The target was RNA 2',3'-cyclic phosphodiesterase from Pseudomonas.

Target sequence: MTLSIEPQSRLFFALGCPAELRKTISRWRSSLSLRIGRPVPAANFHLTLLFLGAVNKAQIAEICAAASTVRVPGKRLTVVLDQLEVWRKSKVLVLTPQDALPELMLLSYALEQAMLSFGQDQERKEYRPHLSLIRDFQSSVPEADNQPEFALRADHFALYESHKGQYRVIADWPLVQPDKAG

Starting minibinder: MKKGLSKKEQRRLRSEFLLEMFLSGRKELRKYSKKYGISKKMYREMDSLLFKVFAELYRKYGN

Co-folded model of the target and the binder:
Amino acid sequence: MTLSIEPQSRLFFALGCPAELRKTISRWRSSLSLRIGRPVPAANFHLTLLFLGAVNKAQIAEICAAASTVRVPGKRLTVVLDQLEVWRKSKVLVLTPQDALPELMLLSYALEQAMLSFGQDQERKEYRPHLSLIRDFQSSVPEADNQPEFALRADHFALYESHKGQYRVIADWPLVQPDKAG
Amino acid sequence: MKKGLSKKEQRRLRSEFLLEMFLSGRKELRKYSKKYGISKKMYREMDSLLFKVFAELYRKYGN
């Protein structure tokens, strides 16, 4: 048994962006005609619920078991991404919802509570739902001919692994348990 | 009548109220935990209980 370096995975929980919506957002972003920053690949579009960062691979099974205990919100989500913002500190162009749903916020905080045992003991800032469009973006908010309004409909939340700029689903869970779908 | 909110609108308002109370309570818990040097273990227990209370109230009144 070696005690040197434990294998690590970079993990996060998110709502996935459906394929058709990825295409729609990508085309809309192209219409802005921006040449600044690094565009997020459309395949990587997502709405983060909770970043875990680097975790020991041996903990993944326990992380999934803890995630399966999350019982909120108990309903499907529609997140309407309708604001275009520049977050200057992180240097990203993002889509955000003007009306962040209480259900989305509670899901993020429920995951935070479930993950406390897995090295999540740093103070977490207030959750700000967003979808990143362009990284390394250091300009004012672009003018858009069409106001953004993208409905991200989610039936599941998922655990993703980030590896070499690609995201892979490790596991997913329904937002509504089958007995309660009615 | 001024009380013409639909059941859906009432549930939405209660959900927003509960979320705001949870966030405010969490903020105060952190502030005073730092002020009094409360252990990380005790802080985590209190934060977890605070969330449990609001999650249950959300299911009863907000959902």

Nothing here was measured: the structures were predicted, and every statement about binding was inferred from them.

## Mutant 1: position 12

The mutation was R to N at position 12, in the binder's first helix. R12 had rested against the target's P102 and formed a salt bridge with its E103.

The result was a predicted loss, and the binder could no longer be placed with confidence. Asparagine is shorter than arginine and uncharged, so it probably could not replace the pairing with E103.

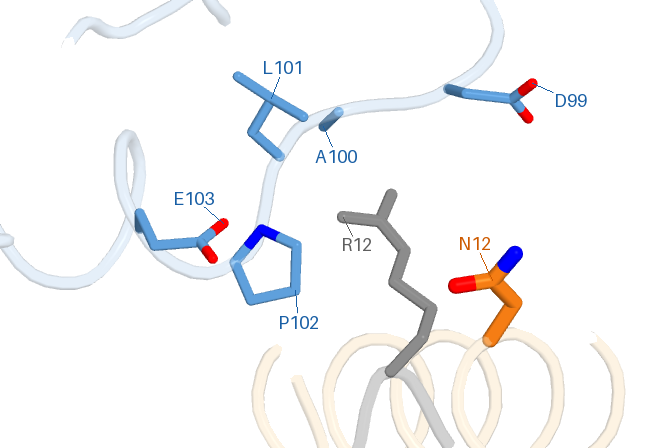
R to N at position 12 near the target's P102 and E103, with the old side chain in gray, the new one in orange and target residues in blue. Each close-up shows one of several predicted models, with close polar atoms joined by dashes; a bond that most other predictions lack is treated as absent in the text.

## Mutant 2: positions 12 and 30

This mutant combined R to I at position 12 with R to Q at position 30, both in the first helix. R12 had contacted the target's P102 and E103, and R30 had lain against its E123 in a salt bridge.

A predicted loss followed, with no reliable binding pose. Both mutations removed a positive charge facing a target glutamate, a plausible cause, though their effects could not be separated.

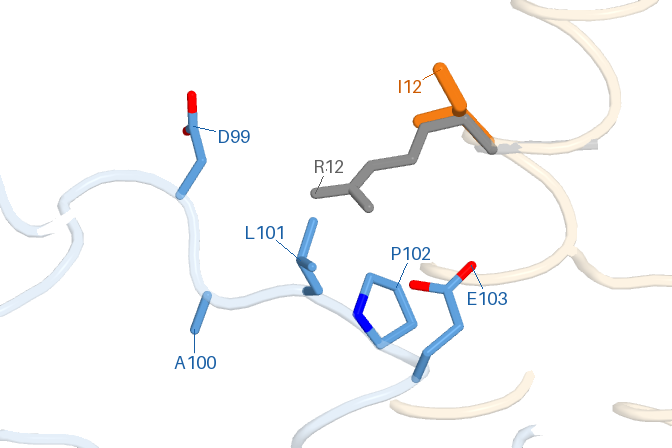
R to I at position 12, overlaid on the earlier design's pose beside the target's P102 and E103.

## Mutant 3: positions 19, 30 and 51

The mutations were L to D at position 19, R to L at position 30 and F to L at position 51. L19 had packed against the target's P102 and M105, and R30 had paired with its E123. F51, in the binder's second helix, had covered the target's Y109, A110 and Q113.

Together they gave a predicted loss and left the pose uncertain. A charge on a nonpolar patch, a forfeited salt bridge or a smaller side chain at position 51 could each have contributed.

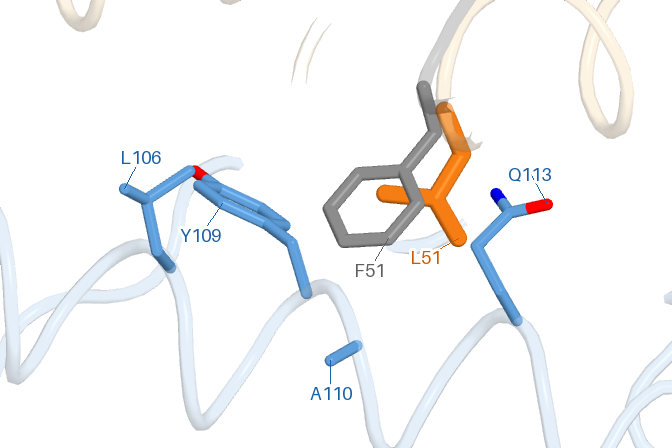
F to L at position 51, superimposed on the earlier design's pose with the target's L106, Y109, A110 and Q113.

## Mutant 4: positions 34 and 59

Here K became R at position 34, and R became E at position 59. K34, in the first helix, had formed a salt bridge with the target's E123. R59, late in the second helix, had made no lasting contact with the target.

The pair brought a predicted gain and became the working design. R34 held no steady contact in this model, while E59 just grazed the target's R71. Reversing the charge near that arginine may have helped, but such sparse contacts explained little.

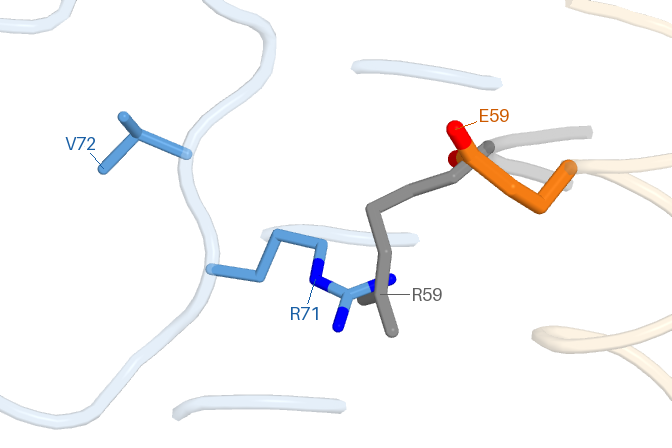
R to E at position 59, with the target's R71 and V72.

## Mutant 5: position 48

The sole mutation was S to D at position 48, in the second helix, where the serine had made a hydrogen bond to the target's Q113.

The predicted loss was large, and no dependable pose emerged. Aspartate may have fitted poorly where a small, neutral hydroxyl had served. It also added negative charge next to the binder's D47, which already sat close to the target's E112.

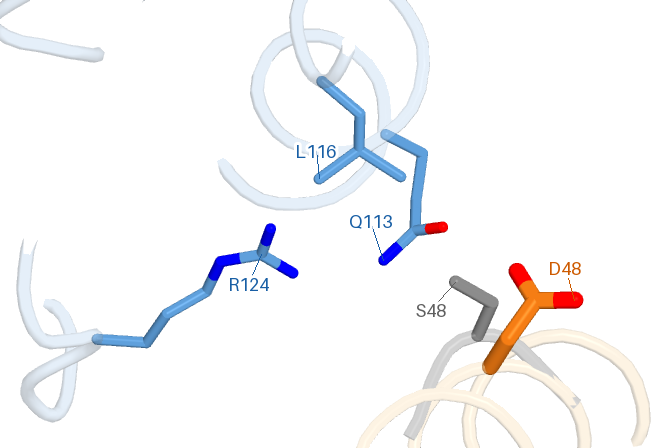
S to D at position 48, near the target's Q113, L116 and R124.

## Mutant 6: positions 13 and 16

Two first-helix residues changed: L to E at position 13 and E to K at position 16. Neither had been in steady contact with the target.

This was a predicted gain, and both mutations entered the working design. E13 stayed clear of the target, whereas K16 formed a salt bridge with the target's D99. That pairing was the likelier explanation, although neither mutation was tried alone.

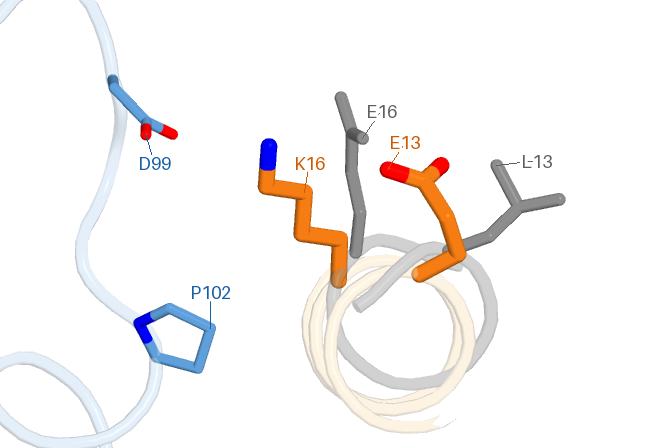
E to K at position 16 and L to E at position 13, with the target's D99 and P102.

## Mutant 7: positions 40 and 43

In the second helix, K became N at position 40 and Y became H at position 43. K40 had only brushed the target's D121, and Y43 had leaned on its E123.

Predicted binding was essentially unchanged, so the working design was kept. Neither new residue held a steady contact, suggesting that the old contacts with this target loop had added little.

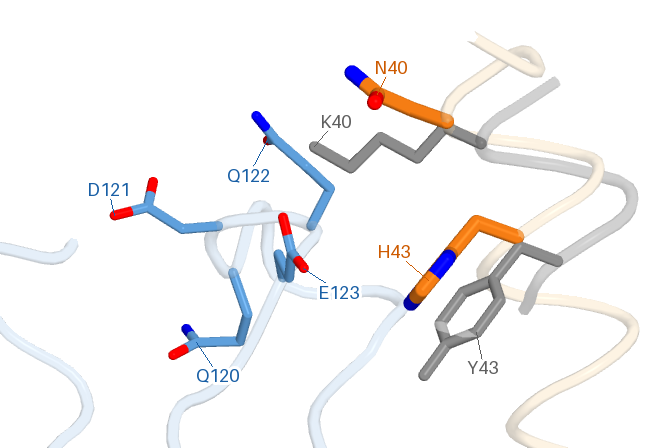
K to N at position 40 and Y to H at position 43, beside the target's D121 and E123.

## Mutant 8: position 51

The mutation was F to D at position 51, whose ring had lain across the target's Y109, A110 and Q113.

A large predicted loss resulted, with no trustworthy placement of the binder. Aspartate offers little nonpolar surface and is costly to bury, so this part of the target helix probably needed a hydrophobic partner.

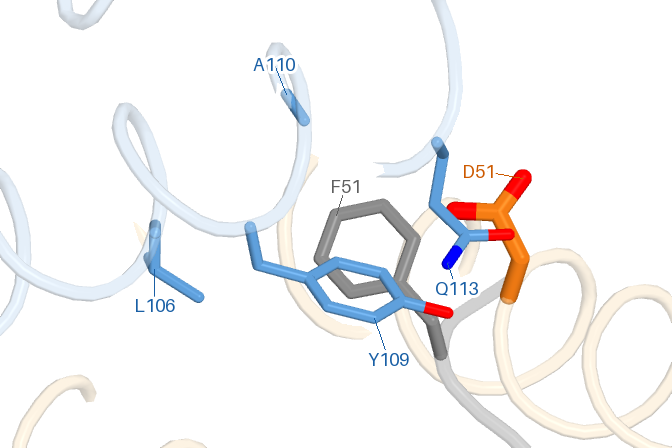
F to D at position 51, facing the target's L106, Y109, A110 and Q113.

## Mutant 9: positions 19 and 51

This mutant paired L to F at position 19 with F to M at position 51. L19 had touched the target's P102 and M105, and F51 its Y109, A110 and Q113.

The prediction showed neither a clear gain nor a clear loss, and the working design stayed. The pose shifted, however. F19 spread over the target's A100, L101, P102 and M105, and M51 met its L106 and Y109. The binder's R26 and R30 reached the target's E126, and the binder's A55 met Y109. In exchange, the binder's S15 left P102, and its F22 and L23 left Y109. These hydrophobic replacements apparently traded one packing arrangement for a comparable one.

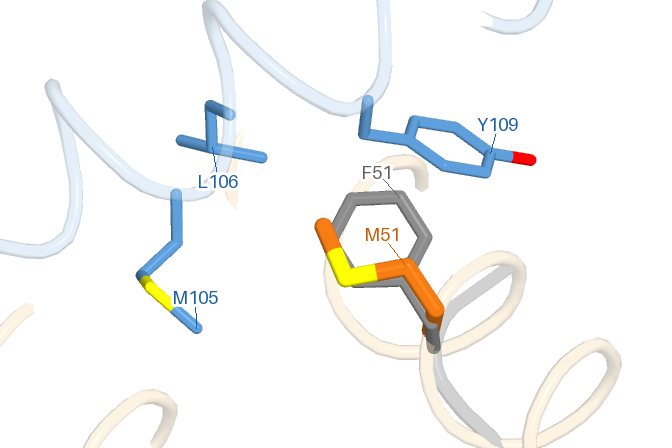
F to M at position 51, with the old binder overlaid on the new pose near the target's M105, L106 and Y109.

## Mutant 10: positions 44, 51 and 59

The second helix received R to A at position 44, F to L at position 51 and E to A at position 59. In the working design, R44 had packed against the target's L116, F51 had covered its Y109, A110 and Q113, and E59 had formed a salt bridge with its R71.

The combination produced a large predicted loss. L51 kept the same partners, but A44 only skimmed the target's Q113 and L116, and A59 scarcely reached R71. The binder's S48 lost its hydrogen bond to Q113, while its Y58 gained packing and a hydrogen bond with the target's E103. Thinner packing and the missing polar contacts probably outweighed that addition, though no single mutation could be blamed.

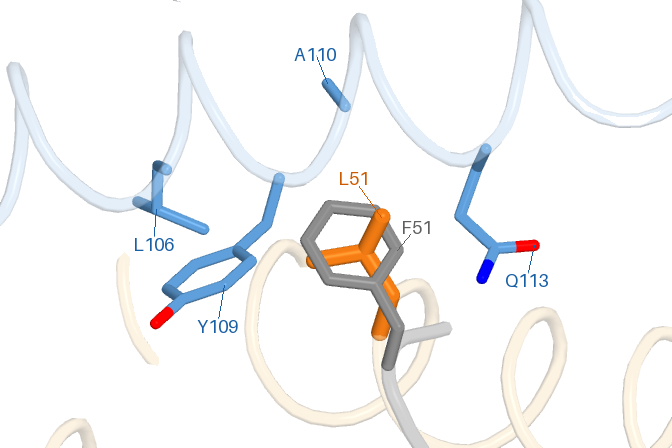
F to L at position 51, against the target's L106, Y109, A110 and Q113.

## Mutant 11: positions 23, 40 and 48

The mutations were L to Y at position 23, K to I at position 40 and S to Y at position 48. L23 had packed against the target's Y109, K40 had lightly touched its D121, and S48 had hydrogen-bonded to its Q113.

The mutant showed a large predicted loss and lacked a credible pose. Either bulky tyrosine could have crowded the interface. Position 40 seemed a less likely cause, having tolerated asparagine earlier.

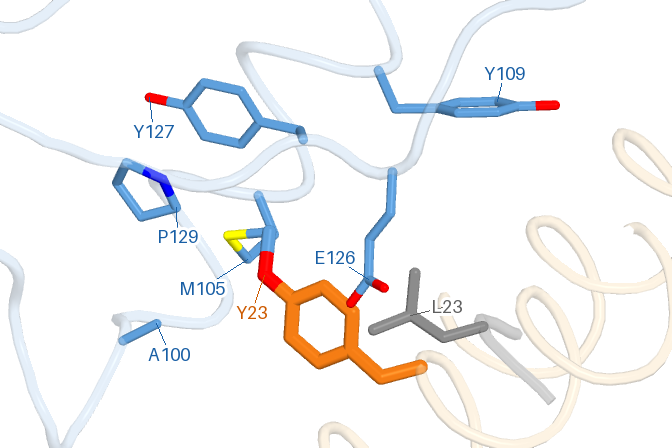
L to Y at position 23, among the target's M105, Y109, E126 and Y127.

## Mutant 12: position 26

R was changed to F at position 26, in the first helix. The arginine had both lain against the target's Y109 and formed a salt bridge with its E112.

This mutation alone caused a large predicted loss, leaving the pose unresolved. Phenylalanine can pack against tyrosine but cannot pair with glutamate, so the site probably depended on arginine's combination of reach and charge.

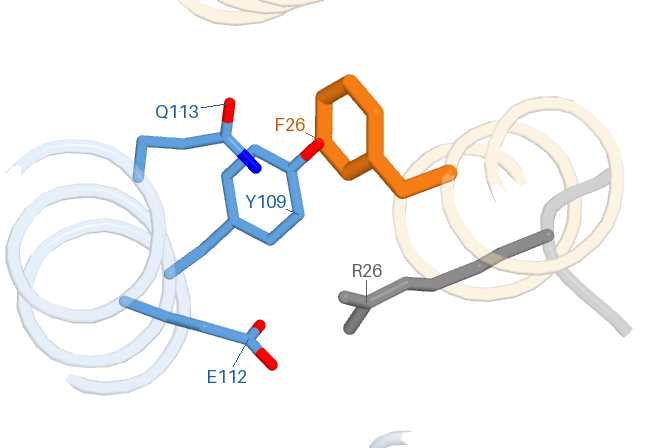
R to F at position 26, beside the target's Y109, E112 and Q113.

## Mutant 13: position 23

The mutation was L to Q at position 23, where the first-helix leucine had packed against the target's Y109.

It yielded a predicted gain and was carried into the working design. Q23 made a hydrogen bond to Y109, while the binder's D47 lost one to the target's Q113. Tyrosine has a polar hydroxyl as well as a ring, and glutamine likely suited that polar side better than leucine had.

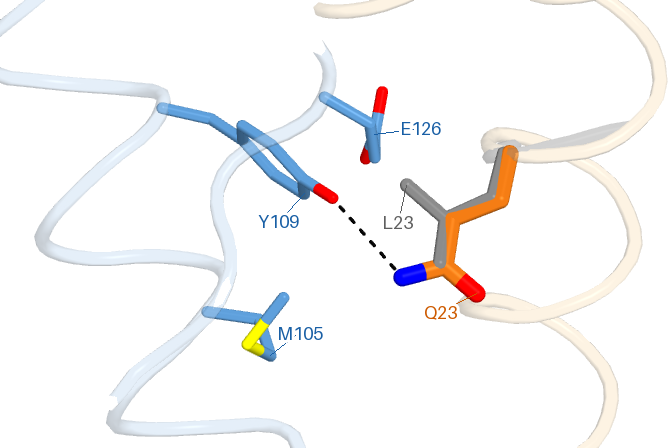
L to Q at position 23, with the target's M105, Y109 and E126.

## Mutant 14: positions 23 and 53

This mutant combined Q to L at position 23 with V to T at position 53. Q23 had hydrogen-bonded to the target's Y109, and V53, in the second helix, had had no regular target partner.

The outcome was a predicted loss, so the working design kept Q23 and V53. L23 returned to packing against Y109, and T53 made no steady contact. The binder's D47 regained its hydrogen bond to the target's Q113, but its K40 lost a salt bridge with the target's D121. The result fitted a preference for glutamine at position 23, although the threonine may also have mattered.

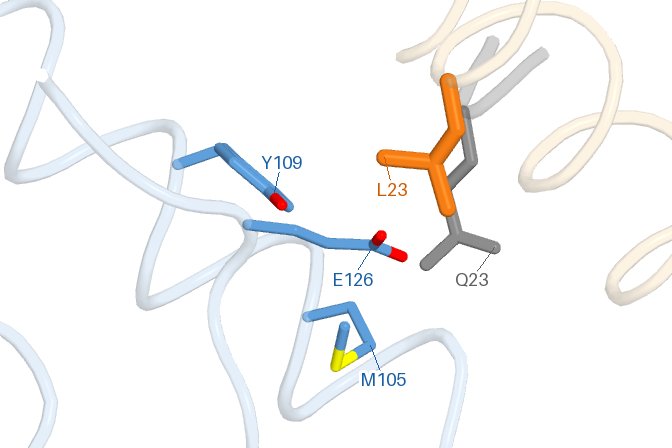
Q to L at position 23, near the target's M105, Y109 and E126.

## Mutant 15: positions 15, 49 and 54

The mutations were S to A at position 15, L to A at position 49 and F to Y at position 54. S15, in the first helix, had rested on the target's P102. In the second helix, L49 had made no steady target contact and F54 had packed against the target's L106.

A predicted gain made this the working design. A15 and Y54 kept their predecessors' partners, and A49 remained out of contact. The binder's E59 now packed against the target's R71, while its L19 lost contact with P102. Alanine at position 15 might have steadied the helix, but the contacts did not clearly explain the gain.

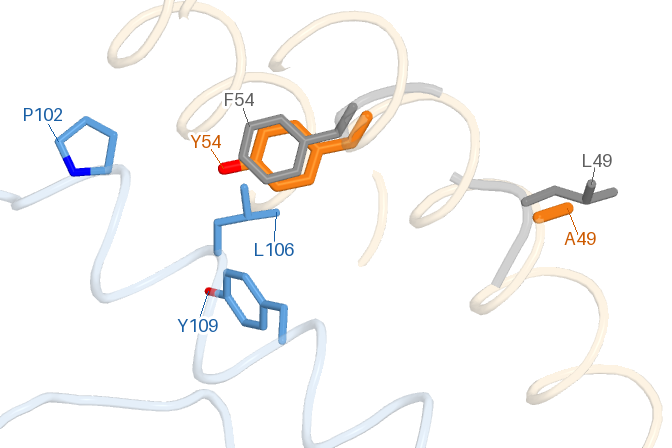
F to Y at position 54 and L to A at position 49, with the target's P102, L106 and Y109.

## What the predictions favored

Mutant 15 was the best design overall, with a confidently modelled interface and a large predicted gain over the start. It carried E13, A15, K16, Q23, R34, A49, Y54 and E59.

Final sequence: MKKGLSKKEQRRERAKFLLEMFQSGRKELRKYSRKYGISKKMYREMDSALFKVYAELYEKYGN

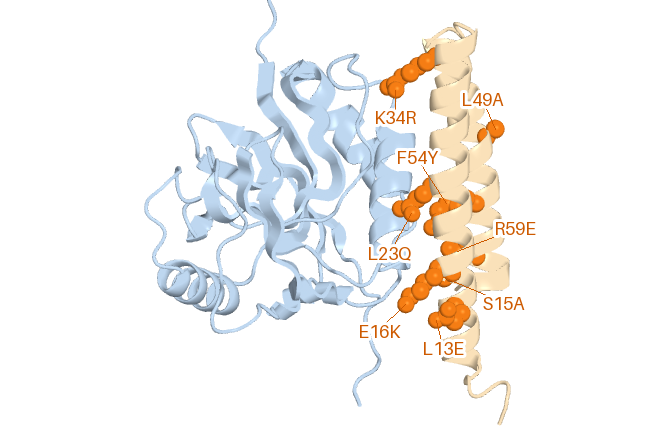
The whole final complex, with the target in pale blue, the binder in pale orange and side chains that differ from the start as orange spheres.

The predictions favored hydrophobic cover for the target helix running from P102 to Q113. The binder's F51 spanned the target's L106, Y109, A110 and Q113, supported by binder residues A15 on P102, L19 on M105, F22 on Y109, and Y54 and Y58 on L106. Methionine at position 51 was tolerated alongside F19, whereas leucine appeared only in combinations with predicted losses.

Around that core, the models favored positive side chains facing the target's acids, above all the binder's R26 at E112 and R12 at E103. With less direct evidence, they supported binder residues K16 at D99, R30 and R34 at E123, and R44 at D121, plus an acidic E59 near the target's R71. Neutral hydrogen-bonding residues suited two sites: the binder's Q23 at the target's Y109, and its small S48 at Q113.

The clearest things to avoid, by these predictions, were aspartate at binder positions 48 or 51 and giving up the arginine at positions 12 or 26. Tyrosines at positions 23 and 48 were also suspect, though they were only tried together.